The starting design was a 63-residue minibinder that laid two helices against its target, the UPF0102 protein DBY00_08450 from Bacteroidota. All structures and outcomes described here were computed, and none has been tested by experiment.

Target sequence: MTIDEKKIISPSYALGIEGEDMAADYLSSSGYVILERRFRIHSIEIDIIASKGKELVFVEVKTRSSDFFASPESAVNVKKQKRMILAADYYVRERGIDAEIRFDIVSVVRNRDTEHISHIKNAFPPFV

Starting binder sequence: VSAPDPRDDEEREARIDRAQDEVLADMRAKSLALRAANGGRLSPEDERELWREFRRRMAGIPP

Modelled complex:
């Protein structure tokens, strides 16, 4: 094996990892404490779990290479909402946490010319 | 006692999934009623109580 035969990473996979790193850095610089990344429980994966004050925030990171901002992709569909609500329930029960739960989206648009991060707080309320 | 059957696991998962959907639907209905009774707003106390009820209902779903 030569030194140049490292892992081959697809462009979309590399963009996803970089977008999540950017989202975590953005949240940290905004005063959030990052508690978990790529948290998995019962076949559910949460991109970022963070806290700030009394709030425990479950974050979906959406990474795109286009700066088209009027995309329906900024919403969390009903099935994903259910999965995030269940994950939040499991997380707080397992840890005995008494926190105010919030569900956010961090949208990352990155390409050669553009880098834009949007933090959508309360992307969906749990029981609406 | 019979050996585990993948179809038994699928049926159990489907039952749990439906029970979860029912609990969520009930929580959403309670939330709507509370907001209607409170000028369209859900107080932080009401939201905490809805979460407490949700956790209780979820814990009660048979494995």
């Amino acid at each position: 094996m030569t030194i140049d035969e490292k892992k081959i990473i697809s462009p979309s996979y590399a963009l996803g990892i970089e977008g999540e790193d950017m989202a975590a850095d953005y949240l940290s610089s905004s005063g959030y404490v990052i508690l978990e990344r790529r948290f998995r429980i019962h076949s559910i994966e949460i991109d970022i779990i963070a806290s700030k004050g009394k709030e425990l925030v479950f974050v979906e990171v959406k990474t795109r290479s286009s700066d088209f901002f009027a995309s329906p992709e900024s919403a969390v569909n009903v099935k994903k909402q259910k999965r995030m609500i269940l994950a939040a329930d499991y997380y707080v029960r397992e840890r005995g946490i008494d926190a105010e739960i919030r569900f956010d989206i961090v949208s990352v648009v990155r390409n050669r010319d553009t880098e834009h991060i949007s933090h959508i707080k309360n992307a969906f309320p749990p029981f609406v | 006692v019979s050996a585990p059957d993948p179809r038994d696991d699928e049926e159990r998962e489907a039952r749990i999934d439906r029970a979860q959907d029912e609990v969520l639907a009930d929580m959403r209905a309670k939330s709507l009623a509370l907001r209607a009774a409170n000028g369209g707003r859900l107080s932080p106390e009401d939201e905490r109580e809805l979460w407490r009820e949700f956790r209780r209902r979820m814990a009660g779903i048979p494995p």

From the binder's first helix, Asp17 and Asp21 formed salt bridges with target Lys82, while Leu24, Met27, Arg28 and Ser31 gathered around target Phe127, in a loop near the chain's end. From the second helix, Trp51 and Phe54 also reached Phe127, together with Ile85 on a target helix, and Arg55 and Met58 rested against target Arg93 and Leu86, respectively. This design was the first incumbent, the best so far, against which a candidate was judged.

## Candidate 1: R28K

The mutation R28K, in the first helix, was expected to help. Arg28 had lain against target Phe127 and Val128 and hydrogen-bonded to the Val128 backbone. Lysine kept the packing and the positive charge but gave up that bond. Elsewhere, binder Arg35 reached Val128, and binder Gln20 traded its contact with target Lys82 for a hydrogen bond to Tyr90. The slimmer side chain may have let the helix settle more favorably. This candidate became the incumbent.

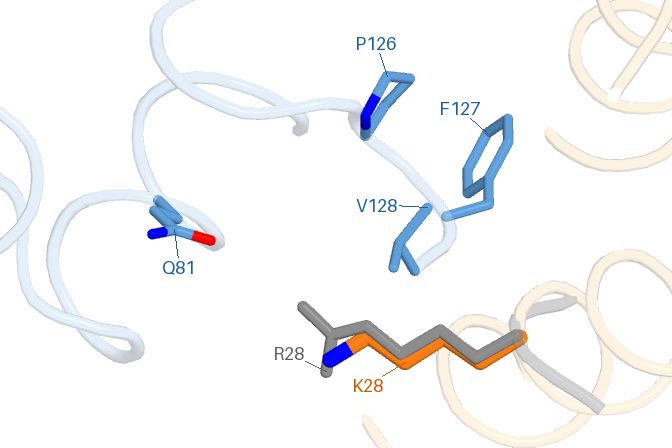
R28K beside target Phe127 and Val128, with the old side chain in gray, the new one in orange and target residues in blue. Dashes in these pictures mark polar contacts in a single prediction; the discussion ignores those that don't recur across predictions.

## Candidate 2: M27L and E47K

With M27L and E47K, the modelled interface deteriorated sharply. Leu27 touched target Phe127 as methionine had. In the second helix, Glu47 had only grazed target Ile101 and Pro126, and lysine found no lasting partner. Binder Gln20 also lost its bond to Tyr90. These small shifts did not explain so large a decline, and both mutations were discarded.

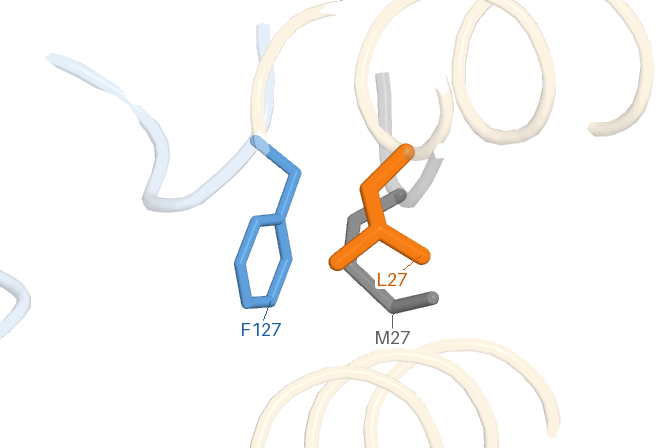
M27L next to target Phe127.

## Candidate 3: Q20D and F54M

The candidate carrying Q20D and F54M was expected to be a much weaker binder. Gln20 had packed against target Leu86 and bonded to Tyr90, whereas the shorter aspartate merely brushed Lys82. Met54 retained phenylalanine's partners, target Ile85, Asp89 and Phe127, but a flexible chain may fill that space less well than a flat ring. Either mutation could have been responsible.

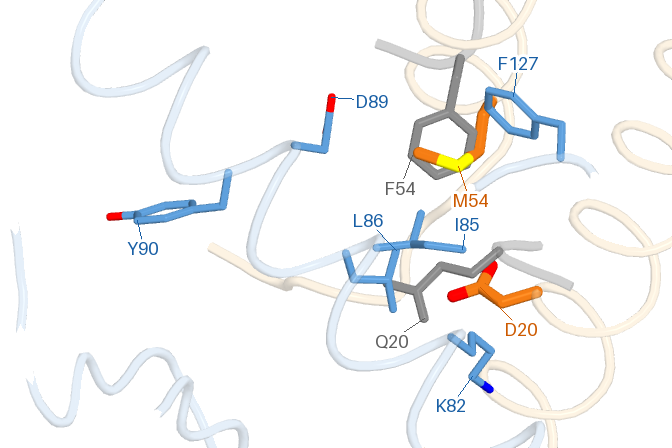
F54M and Q20D among target Lys82, Ile85, Leu86, Asp89, Tyr90 and Phe127.

## Candidate 4: R48E and F54Y

The predicted effect of R48E with F54Y was strongly negative. The binder could no longer be placed reliably, so its new contacts were unknown. Arg48 had sat at the edge of target Glu100, where a glutamate might be repelled, and tyrosine added a polar hydroxyl to a ring that had lain against Ile85 and Phe127.

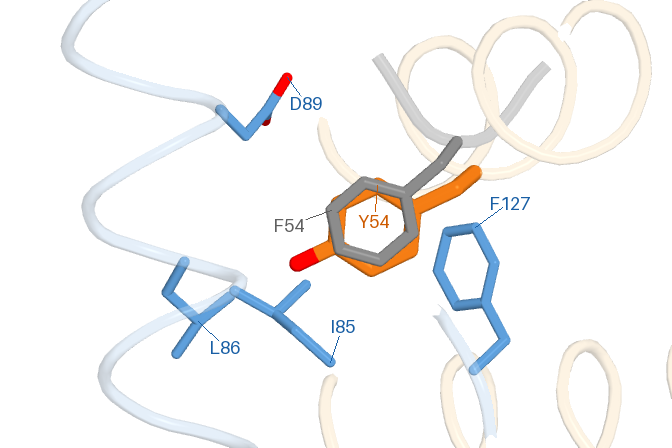
F54Y with target Ile85, Leu86, Asp89 and Phe127.

## Candidate 5: D17M and A59E

Together, D17M and A59E were expected to hurt considerably. Methionine could not replace the salt bridge from Asp17 to target Lys82 and made no stable contact. Glu59, like the alanine before it, hardly reached target Arg93, so the new charge offered little in return. Binder Leu24 gained contact with Leu86, but Lys28 slipped off Phe127, Arg35 off Val128 and Met58 off Leu86, suggesting a wider loosening.

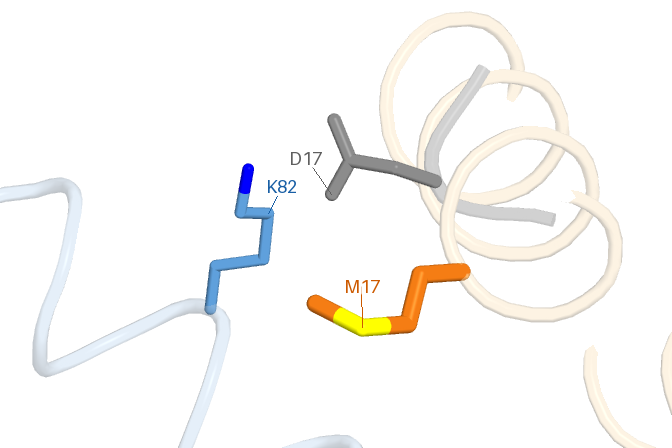
D17M near target Lys82.

## Candidate 6: R35L and F54Y

Pairing R35L with F54Y gave a binder expected to be weaker. Leu35 took over arginine's contact with target Val128, and Tyr54 kept Ile85, Asp89 and Phe127, although binder Gln20 lost its bond to Tyr90. Tyrosine could therefore be accommodated, which hinted that R48E had contributed to the steeper fall of candidate 4. The incumbent stood.

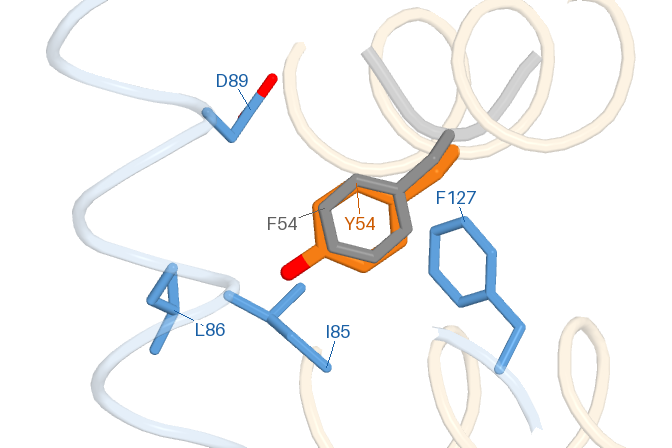
F54Y against target Ile85, Leu86, Asp89 and Phe127.

## Candidate 7: M27W and F54M

The combination of M27W and F54M had a severely negative predicted effect and yielded no trustworthy arrangement of the complex. Both original residues had bordered target Phe127. Adding bulk on one side of that ring while removing an aromatic neighbor on another plausibly spoiled the fit.

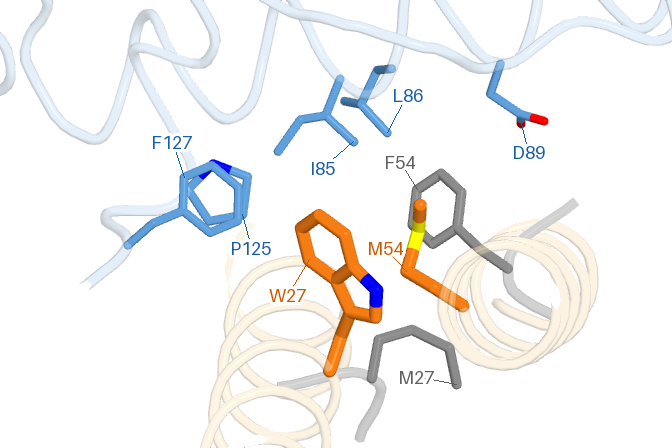
F54M and M27W around target Ile85, Asp89, Pro125 and Phe127.

## Candidate 8: D17I and W51Q

Under D17I and W51Q, the modelled interface deteriorated greatly. Ile17 replaced the salt bridge with packing against target Lys82, Arg83 and Leu86. Gln51 touched Glu100, Ile101 and Phe127 and bonded to the Ile101 backbone, but surrendered tryptophan's hold on Ile85, Phe103 and Pro126. Binder Glu13 gained a salt bridge to Arg83, while Ser31 lost its bond to the Phe127 backbone. The new polar links apparently could not repay these losses, among them a large nonpolar surface.

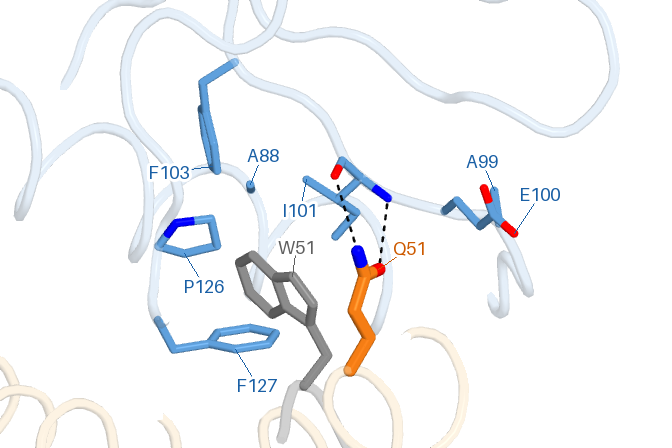
W51Q amid target Glu100, Ile101, Phe103, Pro126 and Phe127.

## Candidate 9: F54Q

On its own, F54Q was expected to hurt badly. The binder had no dependable placement once a polar amide replaced the ring between target Ile85, Asp89 and Phe127. With no second mutation to share the blame, this was the clearest evidence that the position needed a nonpolar side chain.

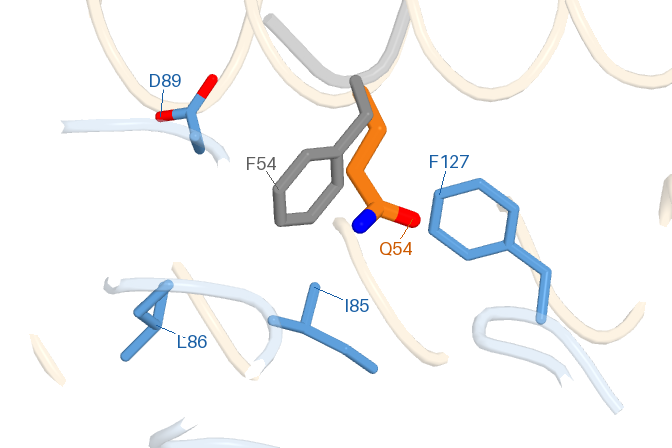
F54Q, overlaid on the incumbent's pose, with target Ile85, Leu86, Asp89 and Phe127.

## Candidate 10: K28R and P44L

Introducing K28R and P44L produced a candidate expected to be a far weaker binder. The restored Arg28 packed against target Phe127 and Val128 and recovered its backbone hydrogen bond. In the second helix, Leu44 reached target Glu100, where proline had made no lasting contact. These gains did not account for the outcome, although it agreed with the earlier preference for lysine at position 28.

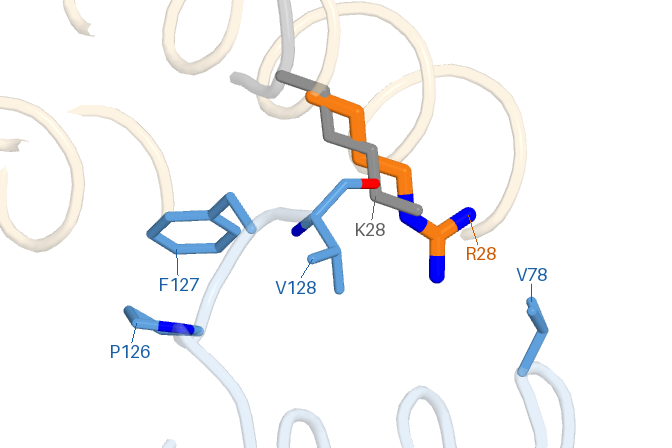
K28R alongside target Pro126, Phe127 and Val128.

## Candidate 11: R55M and M58F

For R55M with M58F, the predicted effect was heavily negative, and no convincing pose emerged. Arg55 had leaned on target Arg93, and Met58 on Leu86 and Asp89. Methionine removed a polar group from charged surroundings, and phenylalanine may have been too bulky against the target helix, but these explanations could not be separated.

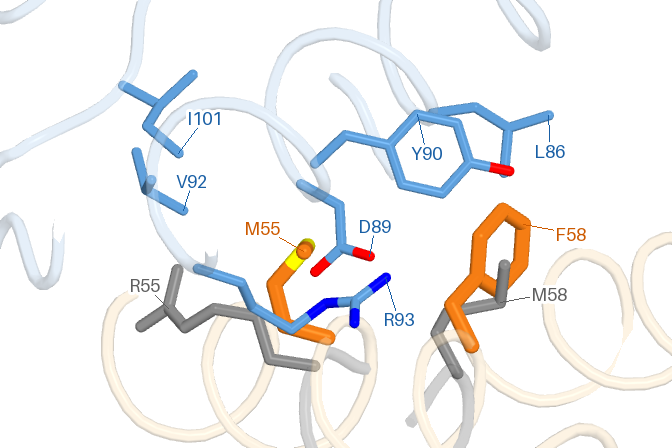
R55M and M58F, overlaid on the incumbent's pose, facing target Leu86, Asp89 and Arg93.

## Candidate 12: M27I and S31Q

The mutations M27I and S31Q were expected to hurt. Both new residues still touched target Phe127, and Gln31 preserved serine's hydrogen bond to its backbone. However, binder Leu24 parted from Phe127 and Arg35 from Val128. The branched isoleucine or the longer glutamine may have nudged the first helix away from the loop.

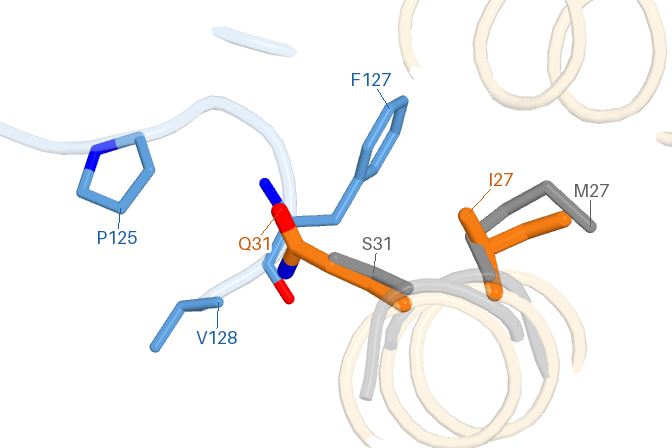
S31Q and M27I beside target Pro125, Phe127 and Val128.

## Candidate 13: P44L and R55S

When P44L was combined with R55S, the modelled interface improved. Leu44 again lay against target Glu100. Ser55 kept the contact with target Arg93 and added a hydrogen bond to Asp89, although binder Gln20 lost its bond to Tyr90. Serine may have suited this spot by offering a hydroxyl without setting one positive charge beside another. Neither mutation was tested alone, and both passed into the new incumbent.

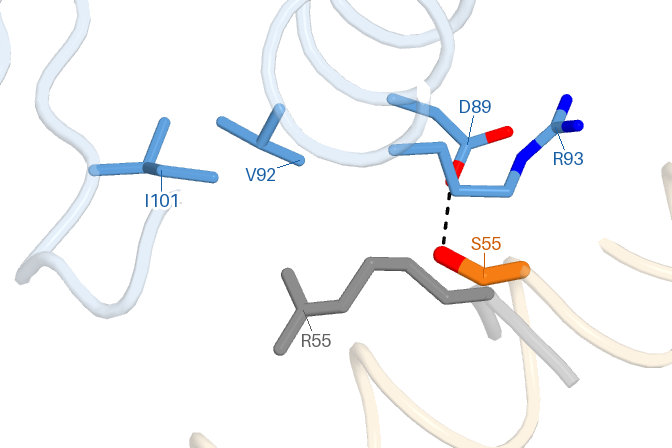
R55S facing target Asp89, Val92, Arg93 and Ile101.

## Candidate 14: D17I and L24M

With D17I and L24M, the candidate was expected to be a weaker binder. Ile17 forfeited the salt bridge to target Lys82 and this time found no steady substitute. Met24 added Ile85 to leucine's contacts with Lys82 and Phe127. Binder Lys28, Glu47 and Ala59 also gained contacts, while Arg35 left Val128. The missing charge pair may have outweighed the extra packing, and neither mutation was kept.

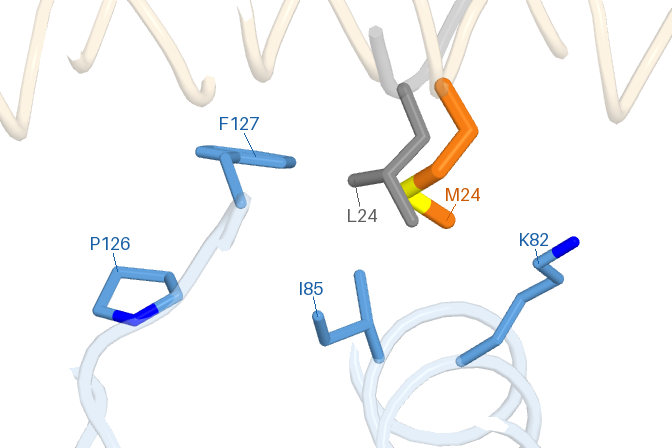
L24M among target Lys82, Ile85, Pro126 and Phe127.

## Candidate 15: R48F and W51F

The modelled interface deteriorated markedly with R48F and W51F. In the incumbent, Arg48 formed a salt bridge with target Asp98, which phenylalanine could only lean against. Phe51 kept Asp89, Ile101 and Phe127 and reached Ala88, but lost Ile85, Phe103 and Pro126. Binder Lys28 and Leu44 also lost packing. A smaller aromatic ring seemed unable to span the site that tryptophan had filled.

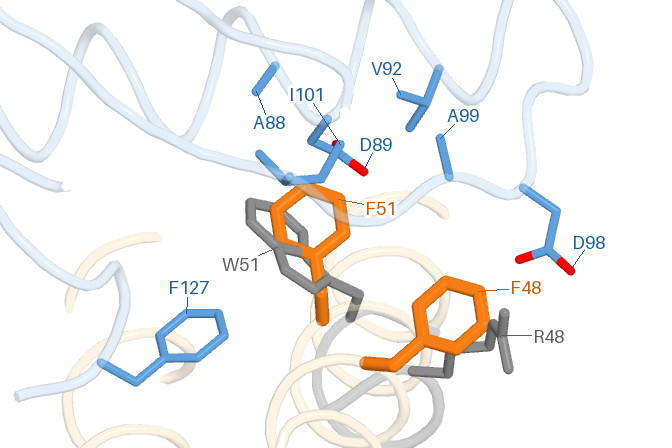
W51F and R48F with target Ala88, Asp89, Asp98, Ile101 and Phe127.

## Candidate 16: D17E and M58I

The predicted effect of D17E with M58I was positive. Glu17 preserved the salt bridge to target Lys82 with a longer reach, and Ile58 kept methionine's contact with Leu86 using a stiffer side chain. Binder Phe54 now touched Leu86 as well, and Ser55 exchanged packing against Arg93 for a hydrogen bond to it. The pair seemed to refine the fit along the target helix, and both were retained.

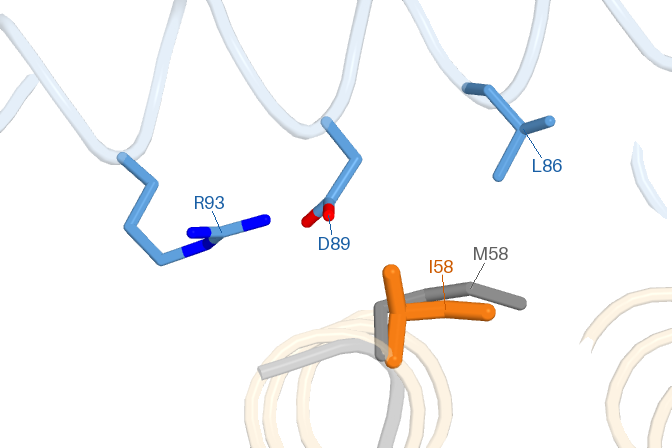
M58I next to target Leu86, Asp89 and Arg93.

## The resulting design

Candidate 16 was the best overall, carrying D17E, R28K, P44L, R55S and M58I. Its interface was modelled with confidence, and it was expected to be a much stronger binder than the starting design.

Final binder sequence: VSAPDPRDDEEREARIERAQDEVLADMKAKSLALRAANGGRLSLEDERELWREFSRRIAGIPP

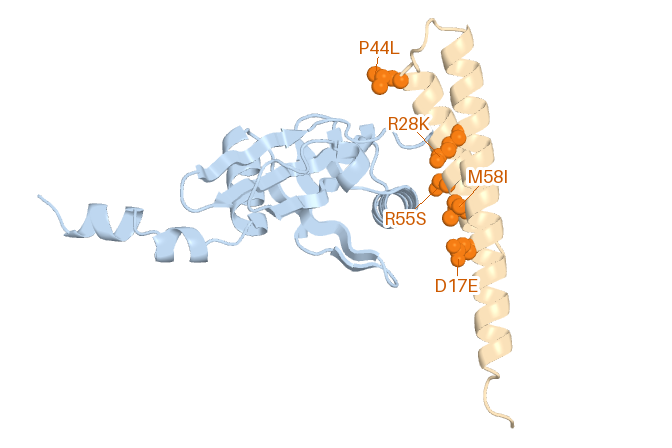
The final complex, with the target in pale blue, the binder in pale orange and the side chains that differ from the start as orange spheres.

## What the target wanted

The predictions favored a nonpolar core around target Phe127 and Ile85. Binder Trp51 spanned these residues and reached Ile101, Phe103 and Pro126, with Phe54 beside it. Leu24, Met27 and Leu50 completed the enclosure of Phe127, Ser31 bonded to its backbone, and Ile58 covered Leu86.

Around that core, the predictions favored matched polar groups: acids at binder positions 17 and 21 for target Lys82, lysine rather than arginine at 28 beside Val128, and Arg48 near acidic Asp98 and Glu100. A small hydroxyl at 55, bonding to Asp89 and Arg93, did well alongside Leu44.

The changes to avoid were shrinking Trp51, replacing Phe54 or Met27, and removing the charge at 17 or 48. Apart from R28K and F54Q, these preferences rested on paired mutations or on contacts alone, and so were less certain.